Substitutions in a minibinder against a mycobacterial alpha/beta hydrolase fold protein

The target is an alpha/beta hydrolase fold family protein from Mycobacterium.

Target sequence: MNTVNSKPRTVTFSGAGGITLVADEWNRGLAASADRPTVLMLHGGGQNRFSWKNTGQILADKGFHVVALDSRGHGDSDRAPDADYAVETLTSDVMHVLDAIGRPVIVIGASMGGLTGILVAHRPARKR

Starting binder sequence: MEEKIEKIVKKYGFRLLAYVEEGDNVIIIVSDVKRPERSLSISSGDIIVGPMYKIEIDDRTTKFINEAKDALKSN

The two are predicted to dock like this:
Amino acid sequence: MNTVNSKPRTVTFSGAGGITLVADEWNRGLAASADRPTVLMLHGGGQNRFSWKNTGQILADKGFHVVALDSRGHGDSDRAPDADYAVETLTSDVMHVLDAIGRPVIVIGASMGGLTGILVAHRPARKR
Amino acid sequence: MEEKIEKIVKKYGFRLLAYVEEGDNVIIIVSDVKRPERSLSISSGDIIVGPMYKIEIDDRTTKFINEAKDALKSN
């Protein structure tokens, strides 16, 4: 699928502790390109994946595979068991999503989502 | 602003993949022309972005980031 005006699909990922995380995904199945990594977008606290609707669509129209994630307890994603919203657990959620995507990803995040993205990027070398 | 950013991107050996305005912020995504799998993002303001593929940043990339951020602030 490759269109200038592609619409997102609502998809799910497993998070830390087996919770279900909900995301919108643009351009699923787009042929991989060395200079078109997947873009993962993380909203700030108190928001949801729709904060990235416009930016996500613009990037998708430019040929990127895009995923805009609802963090645990936000939007349509599951609530945290035992109220576990620690930043380390949010980071683990993102690592699960990255593993599921299975290709190079750039993370763009606002506020809390940005902090999570930094923590993911600064982890020791990953072998996966 | 985009033309100014694209000149800086090319000056340091990068290719501009995306230029996106998000509210009062600008987000850019670039790739290294010699190693296109090495992508990074830069933004103005309070949007936090970074490379996922590799954390290592060389002198050329550091200079690019600094000049690009300076250009985003001055406009």

All structures and effects on binding described here come from computational prediction, and none has been measured in a laboratory.

(1) The first candidate is E22S/I29W/G50F/I55V. In the starting binder, Glu22 hydrogen-bonds to target Thr55, Ile29 rests against target Phe64, Gly50 grazes target Ile106 and Val107, and Ile55 has no consistent partner. Predicted binding is far weaker. The model finds no reliable complex, possibly because the two added aromatic rings crowd the interface.

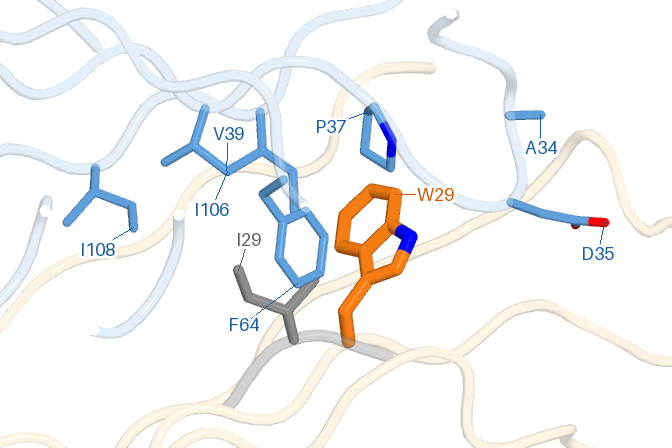
Binder substitution I29W near target Val39, Phe64, Ile106 and Ile108, with the old side chain gray, the new one orange and target residues blue. Throughout, dashed lines are the polar contacts of just the one model drawn; the discussion ignores those that don't recur across predictions.

(2) Y53F removes the hydroxyl from a binder loop tyrosine that makes no stable target contact. Predicted binding is essentially unchanged. Phe53 reaches target Ala121, apparently to little benefit, and the starting design remains the parent sequence.

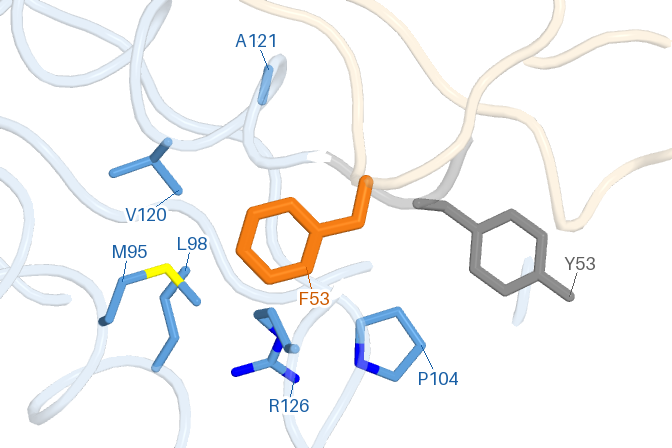
Binder substitution Y53F with target Leu98, Pro104 and Ala121.

(3) R15L replaces an arginine on the binder's first strand that forms a salt bridge with target Asp35. The candidate is predicted to bind about equally well and is not retained. Leu15 finds no lasting partner, while binder Met52 picks up target Pro37. The salt bridge seems to contribute little.

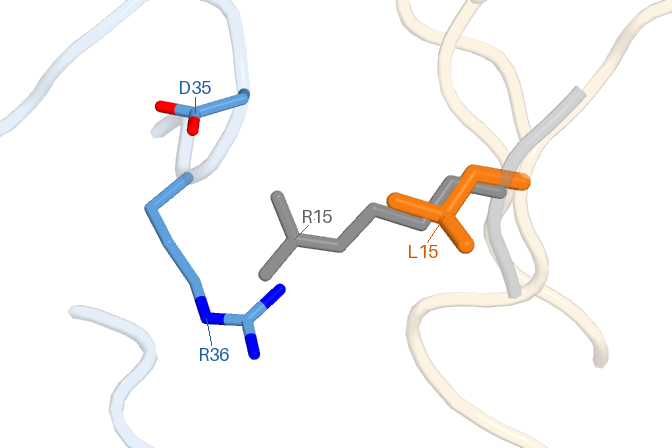
Binder substitution R15L with target Asp35 and Arg36.

(4) E22H/M52N alters binder Glu22, the hydrogen-bond partner of target Thr55, and loop residue Met52, which lies against target Leu98 and Val105. This candidate is predicted to bind better and becomes the parent sequence. His22 keeps the hydrogen bond and adds packing against target Trp52. Asn52 bonds to the backbone of target Val105 through both its main chain and its side chain, and binder Gly50 gains a backbone bond to target Val107. Longer strand pairing and the new aromatic contact could each explain the gain.

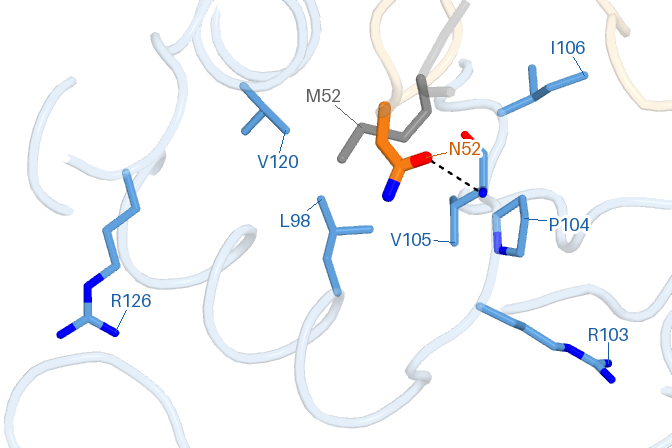
Binder substitution M52N with target Leu98, Arg103, Pro104 and Val105.

(5) H22M/I29Y/G50L/P51L changes binder His22 and Ile29, which meet target Trp52, Thr55 and Phe64, and two fourth-strand residues: Gly50, paired with target Val107, and Pro51, only lightly engaged. By the model, the candidate is far less likely to bind. No dependable structure emerges, so the cause is unresolved, although added bulk at position 50 may obstruct strand pairing.

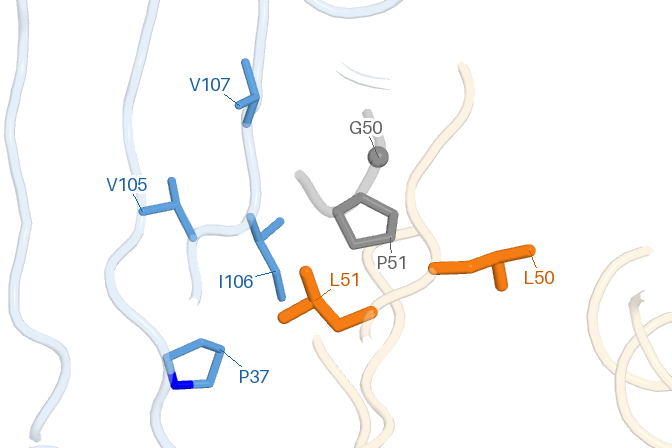
Binder substitutions G50L/P51L, overlaid on the parent pose, with target Pro37, Val105, Ile106 and Val107.

(6) H22F exchanges the binder histidine that touches target Trp52 and hydrogen-bonds to Thr55 for a nonpolar ring. Predicted binding is weaker. Phe22 still meets the tryptophan but cannot bond to the threonine, suggesting that this site rewards a polar atom as well as packing.

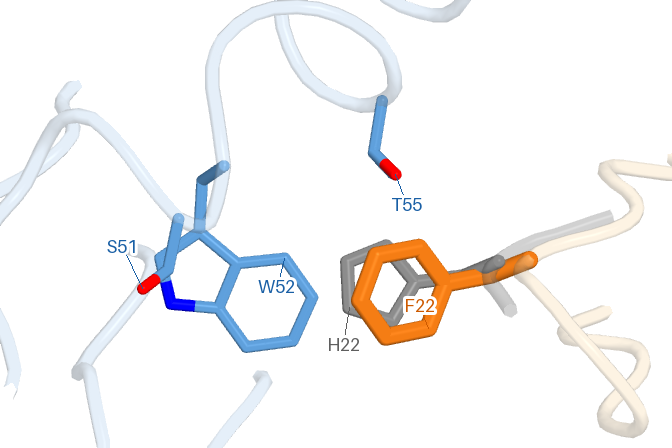
Binder substitution H22F with target Ser51, Trp52 and Thr55.

(7) I29F enlarges the binder's second-strand residue that contacts target Phe64. Predicted binding is stronger, and the substitution is carried forward. Phe29 reaches target Val39, Leu59, Phe64, Ile106 and Ile108, probably filling this hydrophobic patch more fully than isoleucine. Binder Ser39 also gains a hydrogen bond to the backbone of target Asp35, while binder Ser41 and Tyr53 meet target Ile106 and Pro37, respectively.

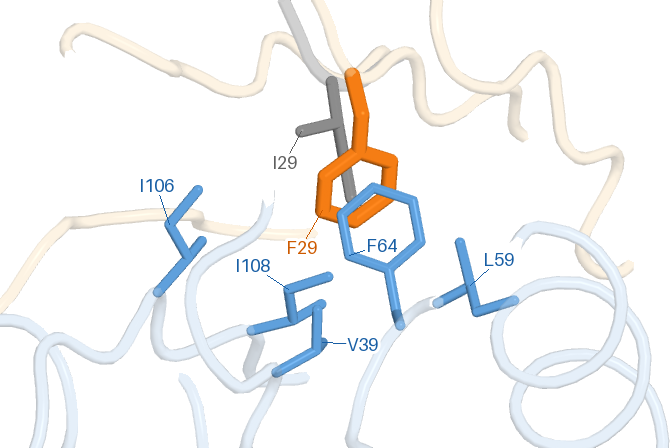
Binder substitution I29F with target Val39, Leu59, Phe64, Ile106 and Ile108.

(8) H22E/I48P/G50P/N52P replaces binder His22, beside target Trp52 and Thr55, and binder Ile48, Gly50 and Asn52, whose backbones pair with target Gly109, Val107 and Val105. The candidate is predicted to bind far worse. The model cannot place it with confidence. Proline lacks an amide hydrogen and restricts the backbone, so disrupted strand pairing is plausible, though Glu22 may contribute.

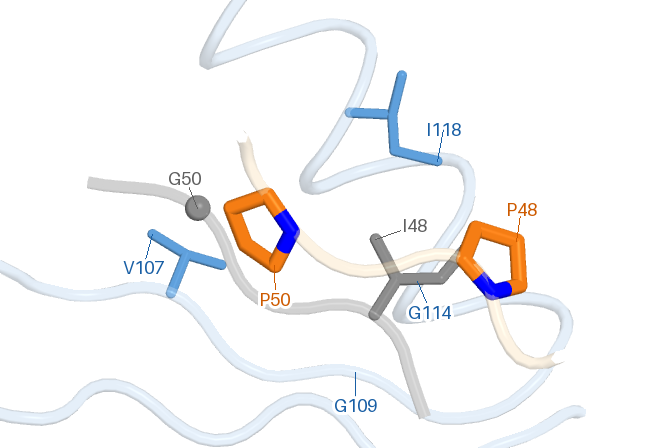
Binder substitutions I48P/G50P with target Val107, Gly109, Gly114 and Ile118.

(9) Y53M changes the binder loop tyrosine, which now lies against target Pro37, Pro104, Val105 and Ile106. The model makes this candidate less likely to bind. Met53 contacts target His122 instead, binder Asn52 loses its main-chain bond to target Val105, and binder Glu37 and Ser41 lose packing. The aromatic ring may help hold the loop in register.

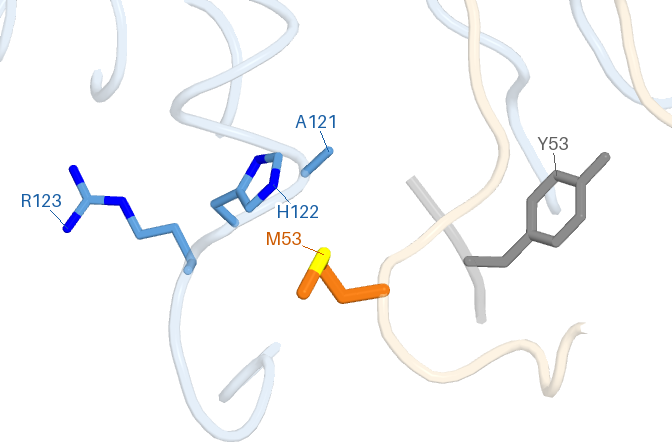
Binder substitution Y53M, with the parent overlaid on the new pose, near target Ala121, His122 and Arg123.

(10) N52F/Y53T replaces both binder Asn52, bonded to target Val105, and Tyr53, which covers target Pro37 and Pro104 through Ile106. Predicted binding is much weaker. The new residues merely brush target Arg128, and binder Glu37 and Ser41 again lose contacts. Removing the amide and the tyrosine ring together appears to release the loop from its site.

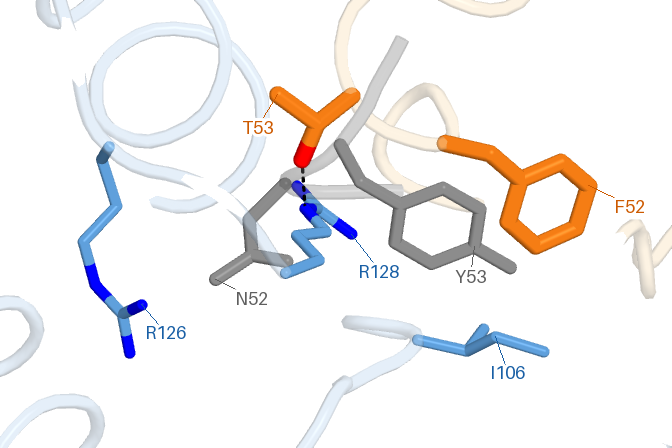
Binder substitutions N52F/Y53T, with the parent overlaid on the new pose, near target Ile106, Arg126 and Arg128.

(11) L17Y places a ring on the binder's first strand, where leucine touches target Asp35, Arg36 and Phe64. The candidate is predicted to bind far worse. Tyr17 keeps the same partners, while binder Ala18 and Ile27 gain contacts and Glu37 loses its hold on target Ala34. These shifts do not explain so large a decline.

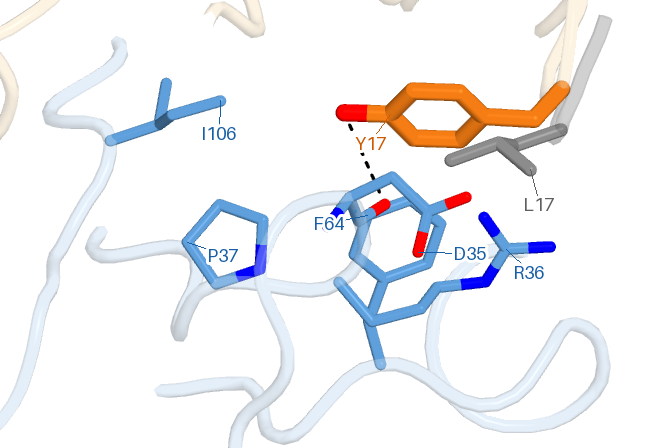
Binder substitution L17Y with target Asp35, Arg36 and Phe64.

(12) H22E restores the original glutamate where binder His22 engages target Trp52 and Thr55. By the model, binding is far less likely. Glu22 retains both interactions, but binder Glu37 separates from target Ala34, and binder Ser41 and Tyr53 from target Ile106. The hydrogen bond alone is evidently insufficient. A largely neutral polar ring may suit the site better than a carboxylate, although the local contacts do not show why.

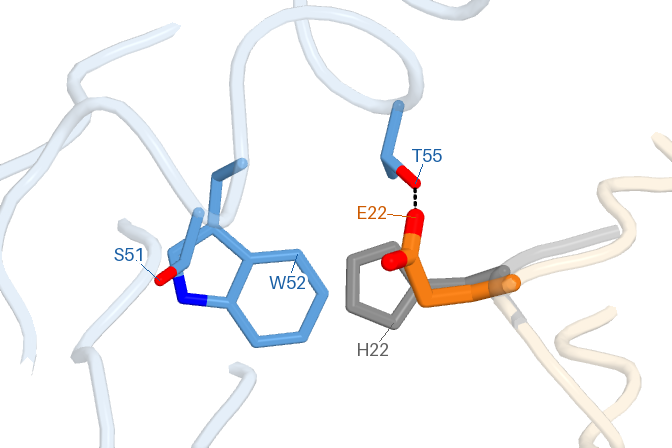
Binder substitution H22E with target Ser51, Trp52 and Thr55.

(13) S39V alters a serine on the binder's third strand that touches target Asp35 and Pro37 and hydrogen-bonds to the Asp35 backbone. The candidate is predicted to bind better and becomes the parent sequence. Binder Val39 gives up the bond but keeps both packing partners, and binder Ile47 gains target Ala110. Valine's preference for strands and its nonpolar surface probably outweigh the lost bond.

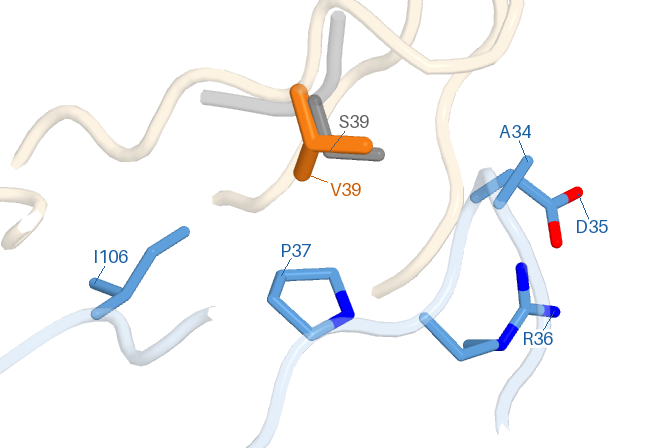
Binder substitution S39V with target Asp35, Pro37 and Ile106.

(14) N52Y replaces the binder asparagine that bonds to the backbone of target Val105. Predicted binding is weaker. Tyr52 spreads over target Pro37, Pro104, Val105 and Ile106 without those hydrogen bonds, and binder Tyr53 loses target Val105 and Ile106. The new ring seems to compete with its neighbor, and added packing by binder Val39 and Pro51 does not compensate.

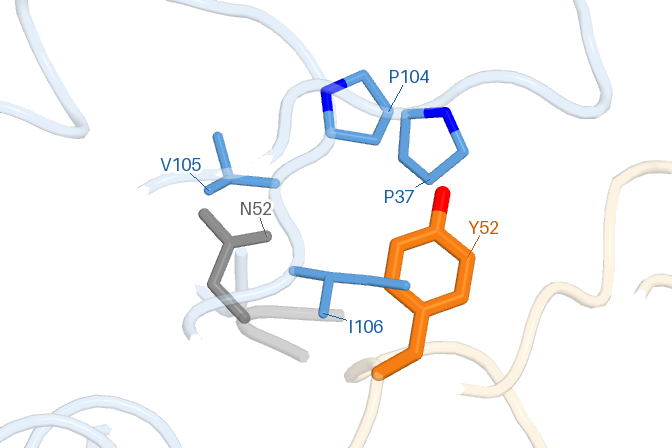
Binder substitution N52Y, with the parent overlaid on the new pose, near target Pro37, Pro104, Val105 and Ile106.

(15) A18K/V20L/F29P/Y53F changes binder Ala18, beside target Lys62; Val20, against target Thr55, Ile58 and Leu59; Phe29, in the hydrophobic patch; and Tyr53, over target Pro37 and Pro104 through Ile106. The candidate is far less likely to bind, by the model. No trustworthy complex results. Proline within a strand and lysine near a like charge are both plausible causes, but neither is isolated.

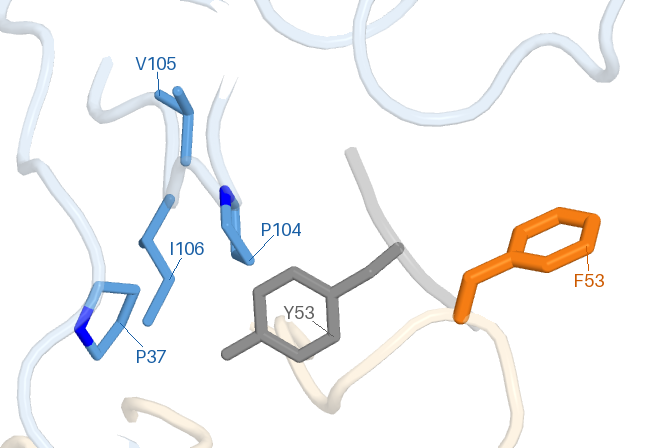
Binder substitution Y53F, overlaid on the parent pose, with target Pro37, Pro104, Val105 and Ile106.

(16) F29M/I48E/V49A/P51Y alters binder Phe29, in the hydrophobic patch, and three fourth-strand residues. Ile48 pairs with target Gly109 and touches Ile118, Val49 meets target Ile108, and Pro51 makes only glancing contact. Predicted binding is stronger, and all four substitutions enter the parent sequence. Met29 retains target Phe64 and Ile106, Glu48 keeps the backbone bond while lying against target Gly114 and Ile118, Ala49 is scarcely engaged, and Tyr51 meets target Ile106. Binder Val39 and Asp46 gain target Ile106 and Ser111, respectively, and Asn52 adds a bond to the backbone of target Arg103, though binder Ser41 and Ile47 lose contacts. The strand may sit better overall, but no single substitution can be credited.

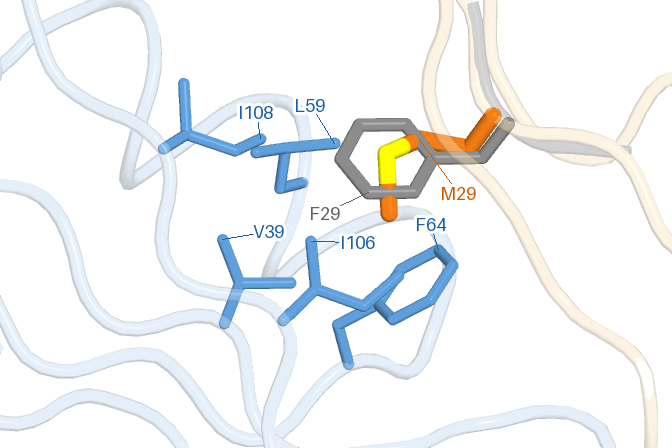
Binder substitution F29M with target Val39, Leu59, Phe64, Ile106 and Ile108.

(17) L17R/P36R/S41R/N52D introduces charges at binder Leu17, against target Arg36 and Phe64; at the lightly engaged Pro36 and Ser41; and at Asn52, bonded to target Arg103 and Val105. The candidate is predicted to bind much worse. Binder Arg41 reaches target Ile108, but binder Arg17 sits close to target Arg36, and Asp52 loses the loop's hydrogen bonds. Charge repulsion and removal of the amide donor probably both contribute.

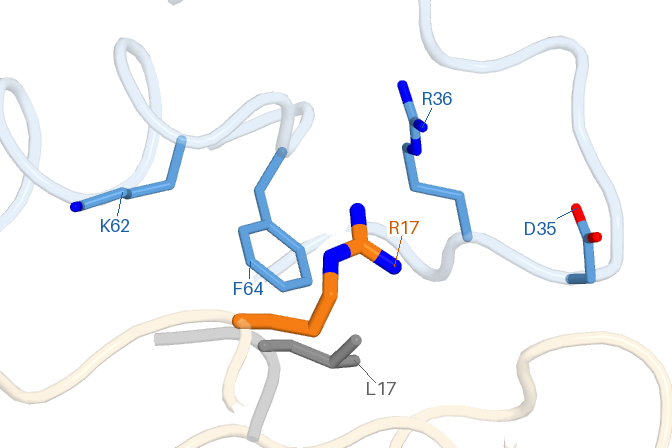
Binder substitution L17R with target Asp35, Arg36, Lys62 and Phe64.

(18) V20I/H22E/V39S/E48I enlarges binder Val20, on the target helix bearing Ile58 and Leu59, and reverts three residues: His22, beside target Trp52; Val39, beside target Pro37; and Glu48, paired with target Gly109. Predicted binding is far weaker. The model settles on no reliable arrangement. The reversions at 22 and 39 are likely contributors, given the single substitutions in candidates 12 and 13.

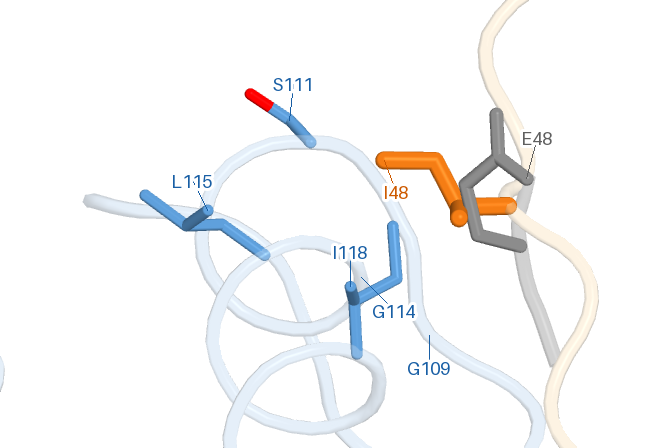
Binder substitution E48I with target Gly109, Ser111, Gly114 and Ile118.

(19) L17W/V20R/V39N/G50E replaces binder Leu17, Val20 and Val39, whose target partners include Phe64, Leu59 and Pro37, respectively, and Gly50, paired with target Val107. The model finds binding far less likely. It yields no credible complex, perhaps because bulky or polar groups now face largely nonpolar surfaces.

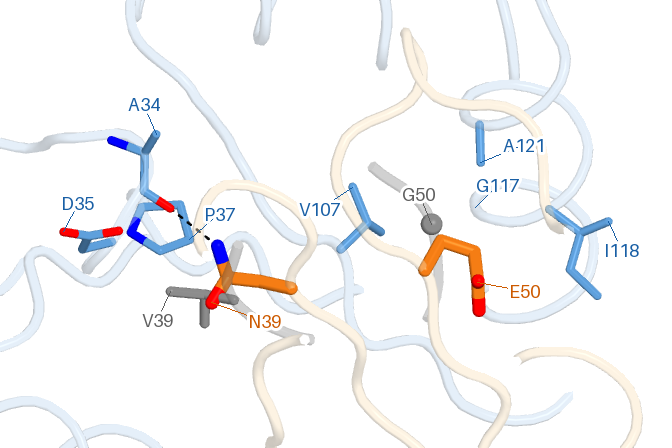
Binder substitutions G50E/V39N with target Asp35, Pro37, Val107 and Ile118.

The best design overall is candidate 16, which carries E22H/I29M/S39V/I48E/V49A/P51Y/M52N relative to the start. It is predicted to bind far better than the starting binder, through a confidently modelled interface.

Final binder sequence: MEEKIEKIVKKYGFRLLAYVEHGDNVIIMVSDVKRPERVLSISSGDIEAGYNYKIEIDDRTTKFINEAKDALKSN

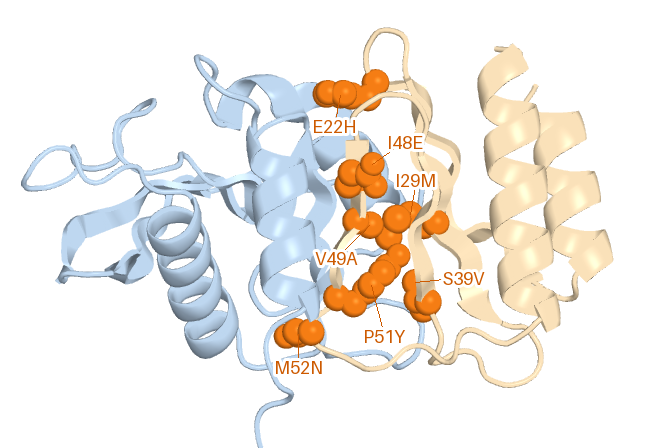
The final complex, with the target pale blue, the binder pale orange and side chains that differ from the start as orange spheres.

The predictions favor a binder that pairs a strand with the target, using the backbones of binder residues 46, 48, 50 and 52 against target Ser111, Gly109, Val107 and Val105. In the loop that follows, they prefer asparagine at 52, whose amide bonds to the target backbone, and tyrosine at 53, covering target Pro37 and Pro104 through Ile106. Histidine at binder position 22, combining a ring against target Trp52 with a hydrogen bond to Thr55, is favored over both phenylalanine and glutamate.

Around these anchors, the model favors nonpolar packing: binder Leu17 near target Phe64, Val20 on the target helix, Ile27 against target Trp52 and Ile108, and valine at 39 against target Pro37. Binder position 29 meets target Phe64 and Ile106 with phenylalanine, or with methionine when Glu48, Ala49 and Tyr51 accompany it. The salt bridge from binder Arg15 appears dispensable. The predictions argue against tyrosine at binder positions 17 or 52 and methionine at 53. Proline at 29, 48 or 50, larger residues in place of Gly50, and positive charge near target Arg36 also look unfavorable, although that evidence comes only from combined substitutions.